Engineer: The target is a DNA-binding protein from the bacterium Niallia, possibly just one domain of it, and the binder is a 91-residue minibinder.
Target sequence: MISISNEKELRSYIQDQLLFTSEAAELLECSRQAISLAVKNGTLEPVKDTGKERLFLRSDINAYKERRSRK
Starting binder sequence: SEDDESRRELYERFQLLVIAMIRYLKKKASPEEIEEIRRVAAIIFKLFLNGGKAEDVKVEFRFDNGSTLTITLENGKLTLKAEPAPKKKKN

The two are predicted to dock like this:
């Protein structure tokens, strides 16, 4: 459950939950190139992927991190 | 303007979060379910950004697996609640 009282809090929450490739790379402790390869291979799926912008869910990145470390 | 572009970006990202919550609750929601929920979320988002001062709205979406997504605007406060199915029953 998430409770948001104003536009600023909504932006903060969204920034926390939707990650740019660089933020995802930082969380995974890998290169942006490694993320691009994972996307190409279908092992990681962005929630938005345009030529202009690529976004990931924090929960998907955490799940991928767990899958990767079990291998 | 910067405010309009910034709010349009916020709207798009809010929609992505709503879709992500649906996906978390029900992995294969139909296109019709997703579209209905997106439309309702867009209405509530607009009310929230416009100050929402006289309108309280509560909408609950219950999926066939027993999970729920609740979107509430109360006294200007936006609440999103994603509850997975209480029993994972399977038969």
């Amino acid at each position: 459950m998430i409770s948001i009282s104003n536009e600023k809090e909504l932006r903060s929450y969204i920034q926390d939950q939707l990650l740019f490739t660089s933020e995802a790379a930082e969380l995974l402790e890998c290169s942006r190139q490694a993320i691009s390869l994972a996307v190409k291979n279908g092992t990681l799926e962005p929630v938005k992927d345009t030529g202009k912008e690529r976004l990931f869910l924090r929960s998907d990145i955490n799940a991928y991190k767990e899958r990767r470390s079990r291998k | 303007s910067e405010d309009d572009e910034s709010r349009r970006e916020l709207y798009e990202r809010f929609q992505l979060l709503v879709i992500a919550m649906i996906r978390y609750l029900k992995k294969k929601a139909s296109p019709e379910e997703i579209e209905e929920i997106r439309r309702v979320a867009a209405i509530i988002f607009k009310l929230f950004l416009n100050g929402g001062k006289a309108e309280d709205v509560k909408v609950e979406f219950r999926f066939d697996n027993g999970s729920t997504l609740t979107i509430t605007l109360e006294n200007g406060k936006l609440t999103l609640k994603a509850e997975p199915a209480p029993k994972k029953k399977k038969n």
What does the site look like?

Analyst: It mixes greasy and charged surface. On the target, Leu10, Tyr13 and Ile14 lie on a helix, flanked by Glu7 and Arg11, with strand residues Ile2, Ile4, Leu18 and Leu57 nearby and Lys48 and Asp60 further out. The binder lays its first helix across this surface, adds Phe45 and Phe48 from its second helix, and pairs its third strand with the target's Ile2 and Ile4. Structures and binding changes alike are a structure prediction model's estimates, not laboratory results.

Engineer: The first trial is Y24K/T79I, on the starting design. What do those residues do beforehand?

Analyst: Tyr24, on the first helix, has no steady target contact. Thr79, on the third strand, packs against the target's Met1 and hydrogen-bonds to its Ser3. The pair is strongly favored by the calculation, so both mutations carry forward into the parent sequence, meaning the best design so far. Lys24 now forms a salt bridge with the target's Asp60, and Ile79 packs on Met1 and Ser3. Opposite charges meeting at Asp60 probably help, though the two changes can't be separated.

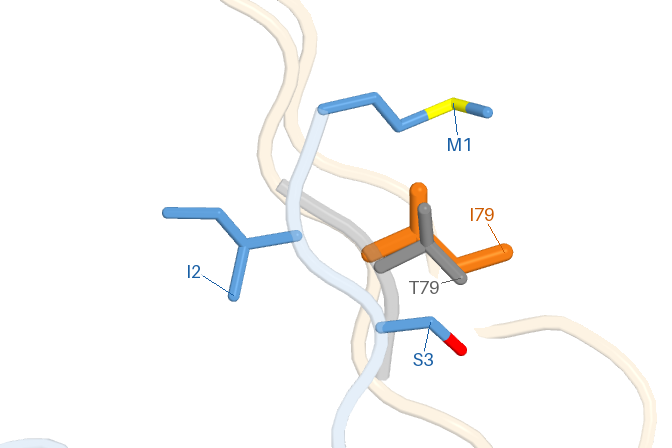
Close-up of T79I, with the old side chain in gray, the new one in orange and the target's Met1, Ile2 and Ser3 in blue. Only one of the repeated predictions is pictured each time, with dashes for its possible hydrogen bonds; a bond that most other predictions lack is treated as absent in the text.

Engineer: Next is L17F/D64K. Leu17 is on the first helix and Asp64 in a loop.

Analyst: Leu17 packs on the target's Tyr13, while Asp64 touches nothing steadily. Predicted binding is essentially unchanged, and the parent sequence stays as it was. Phe17 does reach further, to Tyr13, Ile14, Gln17 and Leu57 of the target, but Lys64 finds no partner. The contacts don't explain why the wider reach brings no gain here.

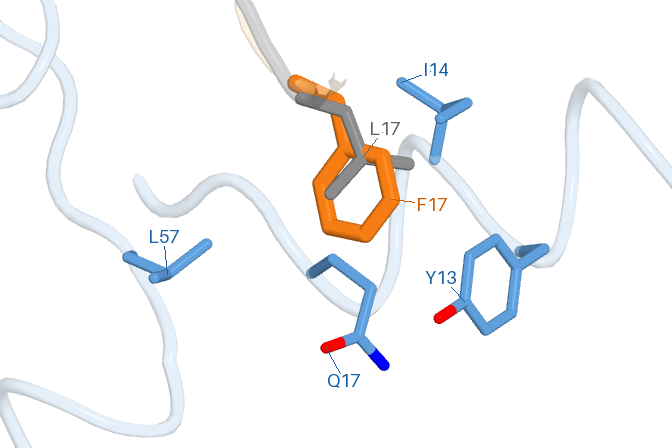
Close-up of L17F with the target's Tyr13, Ile14, Gln17 and Leu57.

Engineer: Then L49M/K77R/P86E, on the parent sequence from the first trial?

Analyst: Leu49, on the second helix, packs on the target's Glu7. Lys77, on the third strand, sits near Ser3, Ile4 and Ser5 without settling on any, and Pro86 is in a loop away from the target. By the model, this version is more likely to bind, and all three mutations are kept. Met49 still covers Glu7, Glu86 touches nothing, and Arg77 gains a hydrogen bond to the target's Ser3. That polar match is a plausible reason, but not an isolated one.

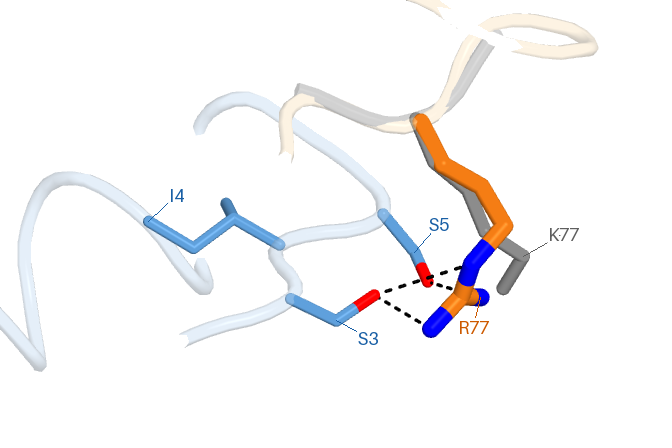
Close-up of K77R with the target's Ser3, Ile4 and Ser5.

Engineer: The next trial is Y11L/L17F/I37V, so Phe17 returns in different company.

Analyst: Tyr11 and Ile37, on the first and second helices, make no steady target contact; Leu17 again packs on Tyr13. The combination is predicted to boost binding, and it becomes the parent sequence. Phe17 spreads over the target's Tyr13, Ile14, Gln17 and Leu57, while Leu11 and Val37 stay off the target. The larger aromatic ring likely covers more greasy surface, yet L17F did nothing measurable to the prediction in its earlier pairing, so the credit stays shared.

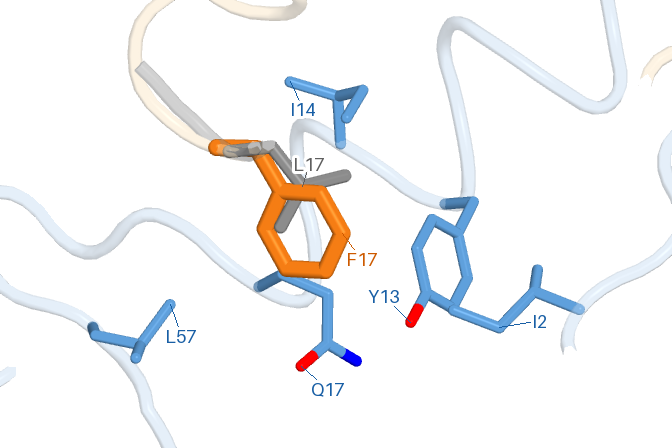
Close-up of L17F with the target's Ile2, Tyr13, Ile14, Gln17 and Leu57.

Engineer: What about L10F/F14Y/F17L, all on the first helix?

Analyst: The binder's Leu10 packs on the target's Leu10, Arg11 and Ile14; Phe14 packs on the target's Leu10; Phe17 has the broad contacts just described. The trial is disfavored by the calculation, and the parent sequence stands. Phe10 adds Glu7 and Tyr14 adds Ile14, but Leu17 shrinks back to Tyr13 and Gln17. The smaller side chain at 17 may leave greasy surface open, though three changes are mixed here.

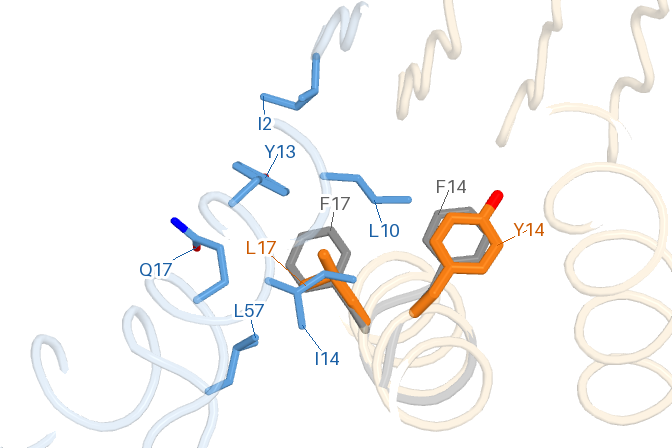
Close-up of F17L and F14Y with the target's Ile2, Leu10, Tyr13, Ile14, Gln17 and Leu57.

Engineer: Now R13L/G76L/L80Y. Arg13 looks well placed.

Analyst: Arg13, on the first helix, has a salt bridge with the target's Glu53 and packs on Leu18 and Phe20. Gly76, in a loop, lies near Ile4 and Ser5, and Leu80, on the third strand, pairs backbone to backbone with Ile2. Predicted binding is sharply reduced, and nothing is kept. Leu13 packs on the target's Ile14 and Leu18 without the salt bridge, Leu76 gains no firm contact, and Tyr80 keeps the backbone pairing while packing on Ile2. These contacts don't account for so large a drop.

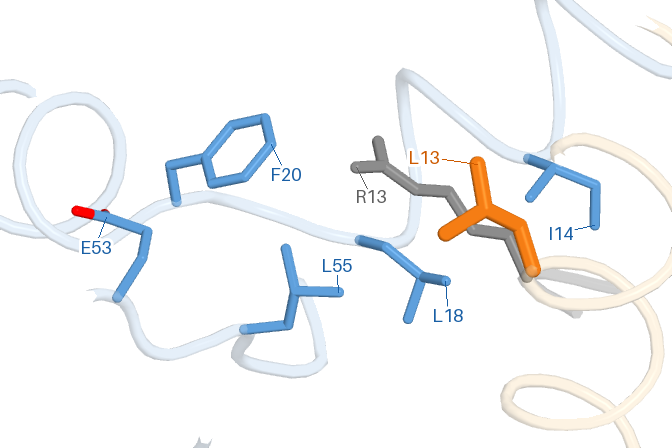
Close-up of R13L with the target's Ile14, Leu18, Phe20, Glu53 and Leu55.

Engineer: And R7H/L16W/R77L?

Analyst: Arg7, on the first helix, packs on the target's Glu7 and forms a salt bridge with it. Leu16, further along, packs on Lys48, and Arg77 hydrogen-bonds to Ser5. This version is far less likely to bind, by the model, so the parent sequence is unchanged. His7 keeps a hydrogen bond to Glu7, Trp16 covers Val47 and Lys48, and Leu77 merely packs on Ser5. Leucine's side chain cannot hydrogen-bond to a serine, which may be part of the loss.

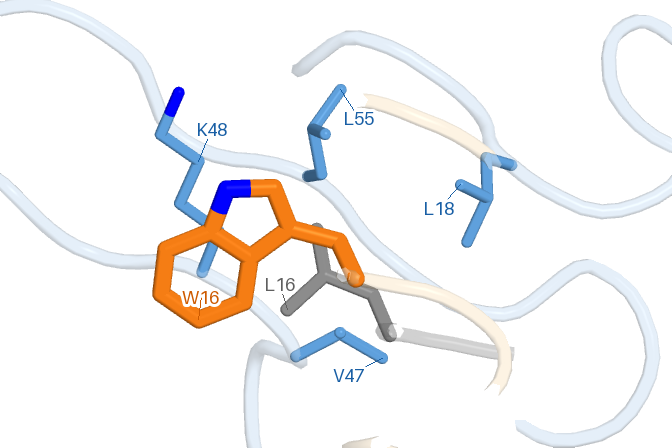
Close-up of L16W with the target's Leu18, Val47, Lys48 and Leu55.

Engineer: F48N/M49S moves to the second helix. What is at stake there?

Analyst: Phe48 packs on the target's Ile4, Ser5, Asn6 and Leu10, and Met49 on Glu7. The pair is predicted to diminish binding and is dropped. Asn48 makes no steady contact, and Ser49 only comes near Glu7. Small polar side chains probably cover the greasy Ile4 and Leu10 poorly.

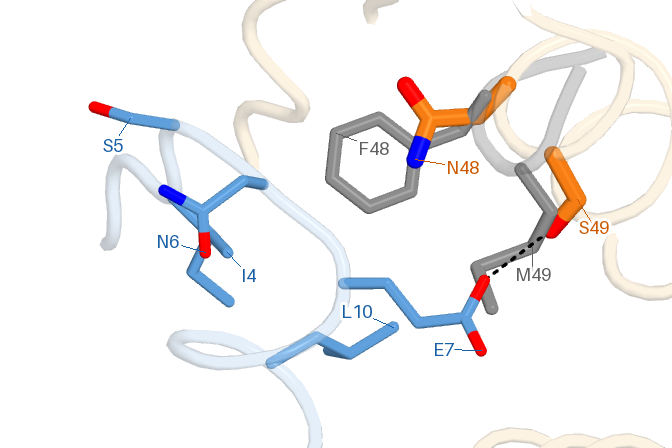
Close-up of F48N and M49S with the target's Ile4, Ser5, Asn6, Glu7 and Leu10.

Engineer: Does a greasy replacement fare differently, as in E12D/F45L/F48L?

Analyst: Glu12, on the first helix, forms a salt bridge with the target's Lys48; Phe45 packs on Leu10, and Phe48 has its four contacts. Predicted binding is reduced here too, and the parent sequence remains. Asp12 keeps the salt bridge but sits near the like-charged Glu53. Leu45 hardly reaches the target's Leu10, and Leu48 holds only Asn6 and Leu10. Leucine is smaller than phenylalanine, so lost coverage is a reasonable inference.

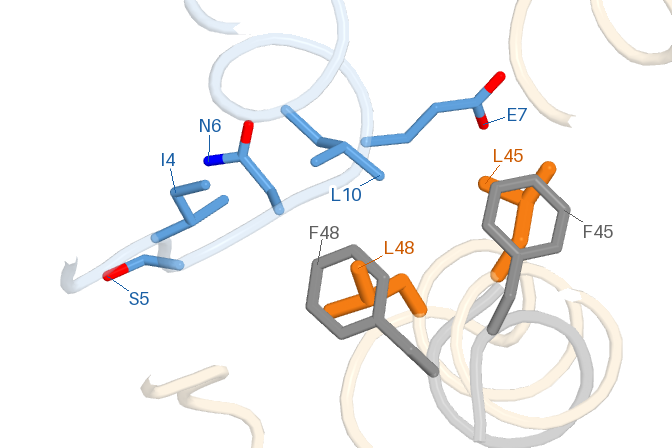
Close-up of F48L and F45L with the target's Ile4, Ser5, Asn6, Glu7 and Leu10.

Engineer: Next comes E2N/R7Q/R13L, again on the first helix.

Analyst: Glu2 touches nothing steadily, Arg7 has its salt bridge with the target's Glu7, and Arg13 has its own with Glu53. The calculation disfavors the set, and none of it is kept. Asn2 stays free of the target, Gln7 is only close to Glu7, and Leu13 packs on Ile14 and Leu18. An uncharged glutamine cannot form a salt bridge with Glu7, which may contribute.

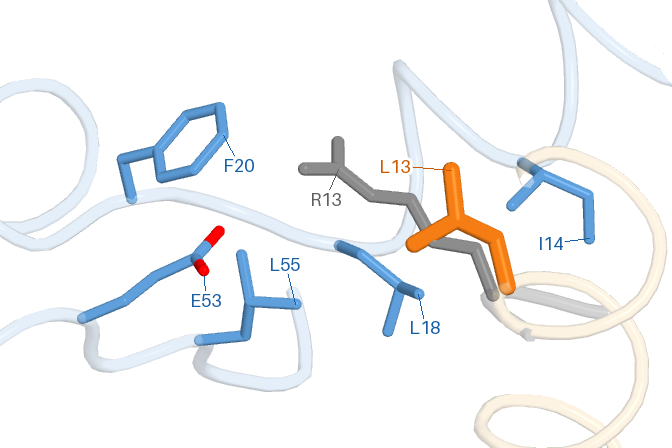
Close-up of R13L with the target's Ile14, Leu18, Phe20, Glu53 and Leu55.

Engineer: R13G/I22A removes even more side chain from position 13. What happens?

Analyst: Arg13 starts with the Glu53 salt bridge and its packing on Leu18 and Phe20; Ile22, on the same helix, has no steady target contact. Predicted binding is improved, and both mutations enter the parent sequence. Gly13 is merely near the target's Ile14 and Leu18, and Ala22 touches nothing. Elsewhere, the backbone of the binder's Ser6 hydrogen-bonds to the target's Arg11, and Leu16 adds packing on Leu18. The salt bridge with Glu53 seems dispensable in this setting, but the contacts don't show where the gain comes from.

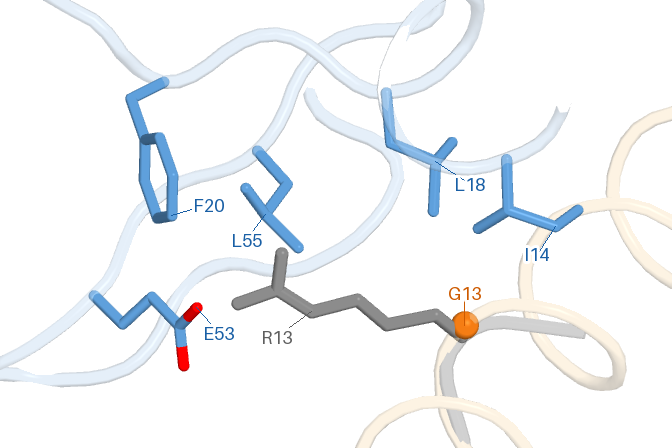
Close-up of R13G with the target's Ile14, Leu18, Phe20, Glu53 and Leu55.

Engineer: On that new parent sequence, what does F14I/K24V/F45W do?

Analyst: Phe14 and Phe45 both pack on the target's Leu10, from the first and second helices, and Lys24 holds its salt bridge with Asp60. The trial is very strongly disfavored by the calculation and goes no further. The model cannot place this binder with confidence, so there are no new contacts to interpret. Valine cannot pair with Asp60's charge, a possible factor, but the three changes are inseparable.

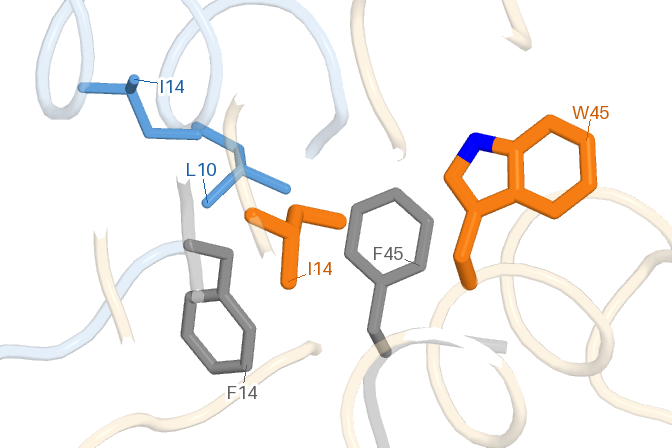
Close-up of F14I and F45W with the target's Leu10 and Ile14.

Engineer: And R7M/F48L/L78I?

Analyst: Arg7 and Phe48 have their usual contacts, while Leu78, on the third strand, pairs backbone to backbone with the target's Ile4 and packs on Leu10. By the model this version is less likely to bind, and the parent sequence holds. Met7 packs on Glu7 without a salt bridge, Leu48 keeps only Asn6, and Ile78 retains the backbone pairing but loses Leu10. The missing charge partner for Glu7 is one likely cost.

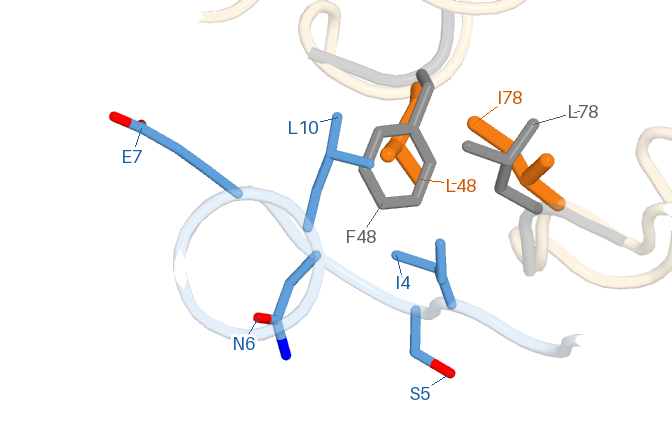
Close-up of F48L and L78I with the target's Ile4, Ser5, Asn6, Glu7 and Leu10.

Engineer: F45Y/F48E/M49R puts charge on the second helix. How does that go?

Analyst: Phe45 packs on the target's Leu10, Phe48 on Ile4, Ser5, Asn6 and Leu10, and Met49 on Glu7. Predicted binding falls by a wide margin, and the mutations are discarded. Again the model settles on no reliable placement, so whether Arg49 could pair with Glu7 stays unknown. A charged Glu48 is probably a poor match for Ile4 and Leu10.

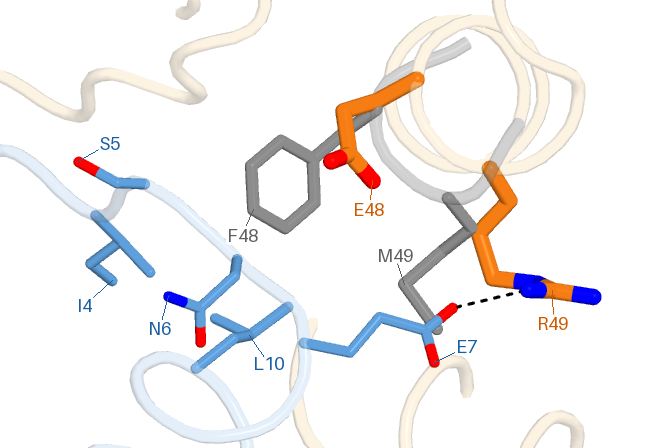
Close-up of F48E and M49R with the target's Ile4, Ser5, Asn6, Glu7 and Leu10.

Engineer: L10M/G13A is gentler chemistry on the first helix. Does it matter?

Analyst: The binder's Leu10 packs on the target's Leu10, Arg11 and Ile14, and Gly13 lies near Ile14 and Leu18. The pair is predicted to diminish binding, so the parent sequence stays. Met10 keeps Leu10 and Arg11 but loses Ile14, and Ala13 makes no firmer contact than glycine. Losing greasy contact at Ile14 may explain part of it.

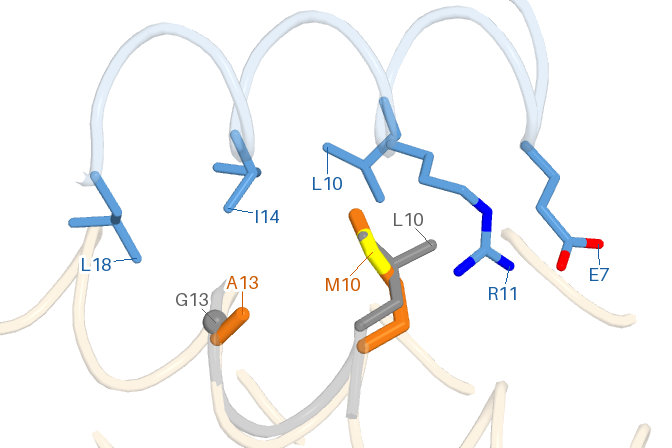
Close-up of L10M and G13A with the target's Glu7, Leu10, Arg11, Ile14 and Leu18.

Engineer: Then G76F/L80W, two large aromatics?

Analyst: Gly76 lies near the target's Ile4 and Ser5; Leu80 pairs backbone to backbone with Ile2 and packs on it. The calculation disfavors this trial heavily, and neither mutation is kept. Phe76 is only near Ser5, while Trp80 keeps the pairing and packs on Ile2, Ile4, Leu10 and Tyr13. More contact accompanies a much worse prediction, so the contacts don't explain the result.

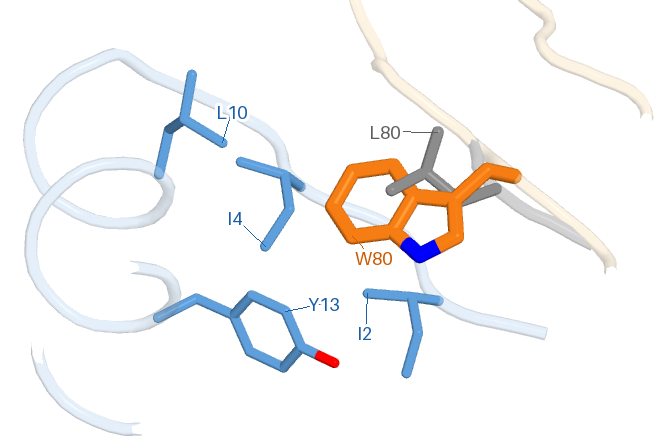
Close-up of L80W with the target's Ile2, Ile4, Leu10 and Tyr13.

Engineer: Which design ends up best?

Analyst: The parent sequence set by R13G/I22A. Relative to the start it carries Y11L/R13G/L17F/I22A/Y24K/I37V/L49M/K77R/T79I/P86E, and its predicted binding is far better.
Final binder sequence: SEDDESRRELLEGFQLFVIAMARKLKKKASPEEIEEVRRVAAIIFKLFMNGGKAEDVKVEFRFDNGSTLTITLENGRLILKAEPAEKKKKN

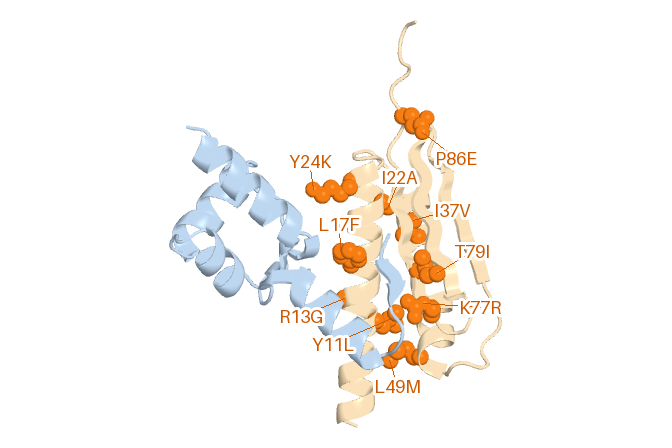
The whole final complex, with the target in pale blue, the binder in pale orange and the side chains that differ from the start as orange spheres.

Engineer: So what does this target want from a binder?

Analyst: The predictions favor a greasy core with charges matched around it. Since every trial combines mutations, each lesson is a tendency, not a proven single effect.

For the core, they favor phenylalanine at binder positions 14, 45 and 48, around the target's Leu10; every replacement tried there sits in a losing trial. Leucine suits position 10, and phenylalanine at 17 looks useful, though its benefit depends on the trial.

At the rim, Arg7 facing Glu7 and Lys24 facing Asp60 are the pairings to keep, along with Glu12 facing Lys48. Arg77 suits the serines at 3 and 5, and Met49 covers Glu7.

On the third strand, Leu78 and Leu80 accompany the backbone pairing with Ile4 and Ile2, and Ile79 packs on Met1.

What to avoid is polar or charged side chains at 48, loss of the positive charge at 7, and bulky side chains at 76 and 80 together. Tryptophan at 16 is also doubtful. Position 13 does best as glycine, for reasons the contacts leave open. Extra contact alone is no guarantee of a better prediction.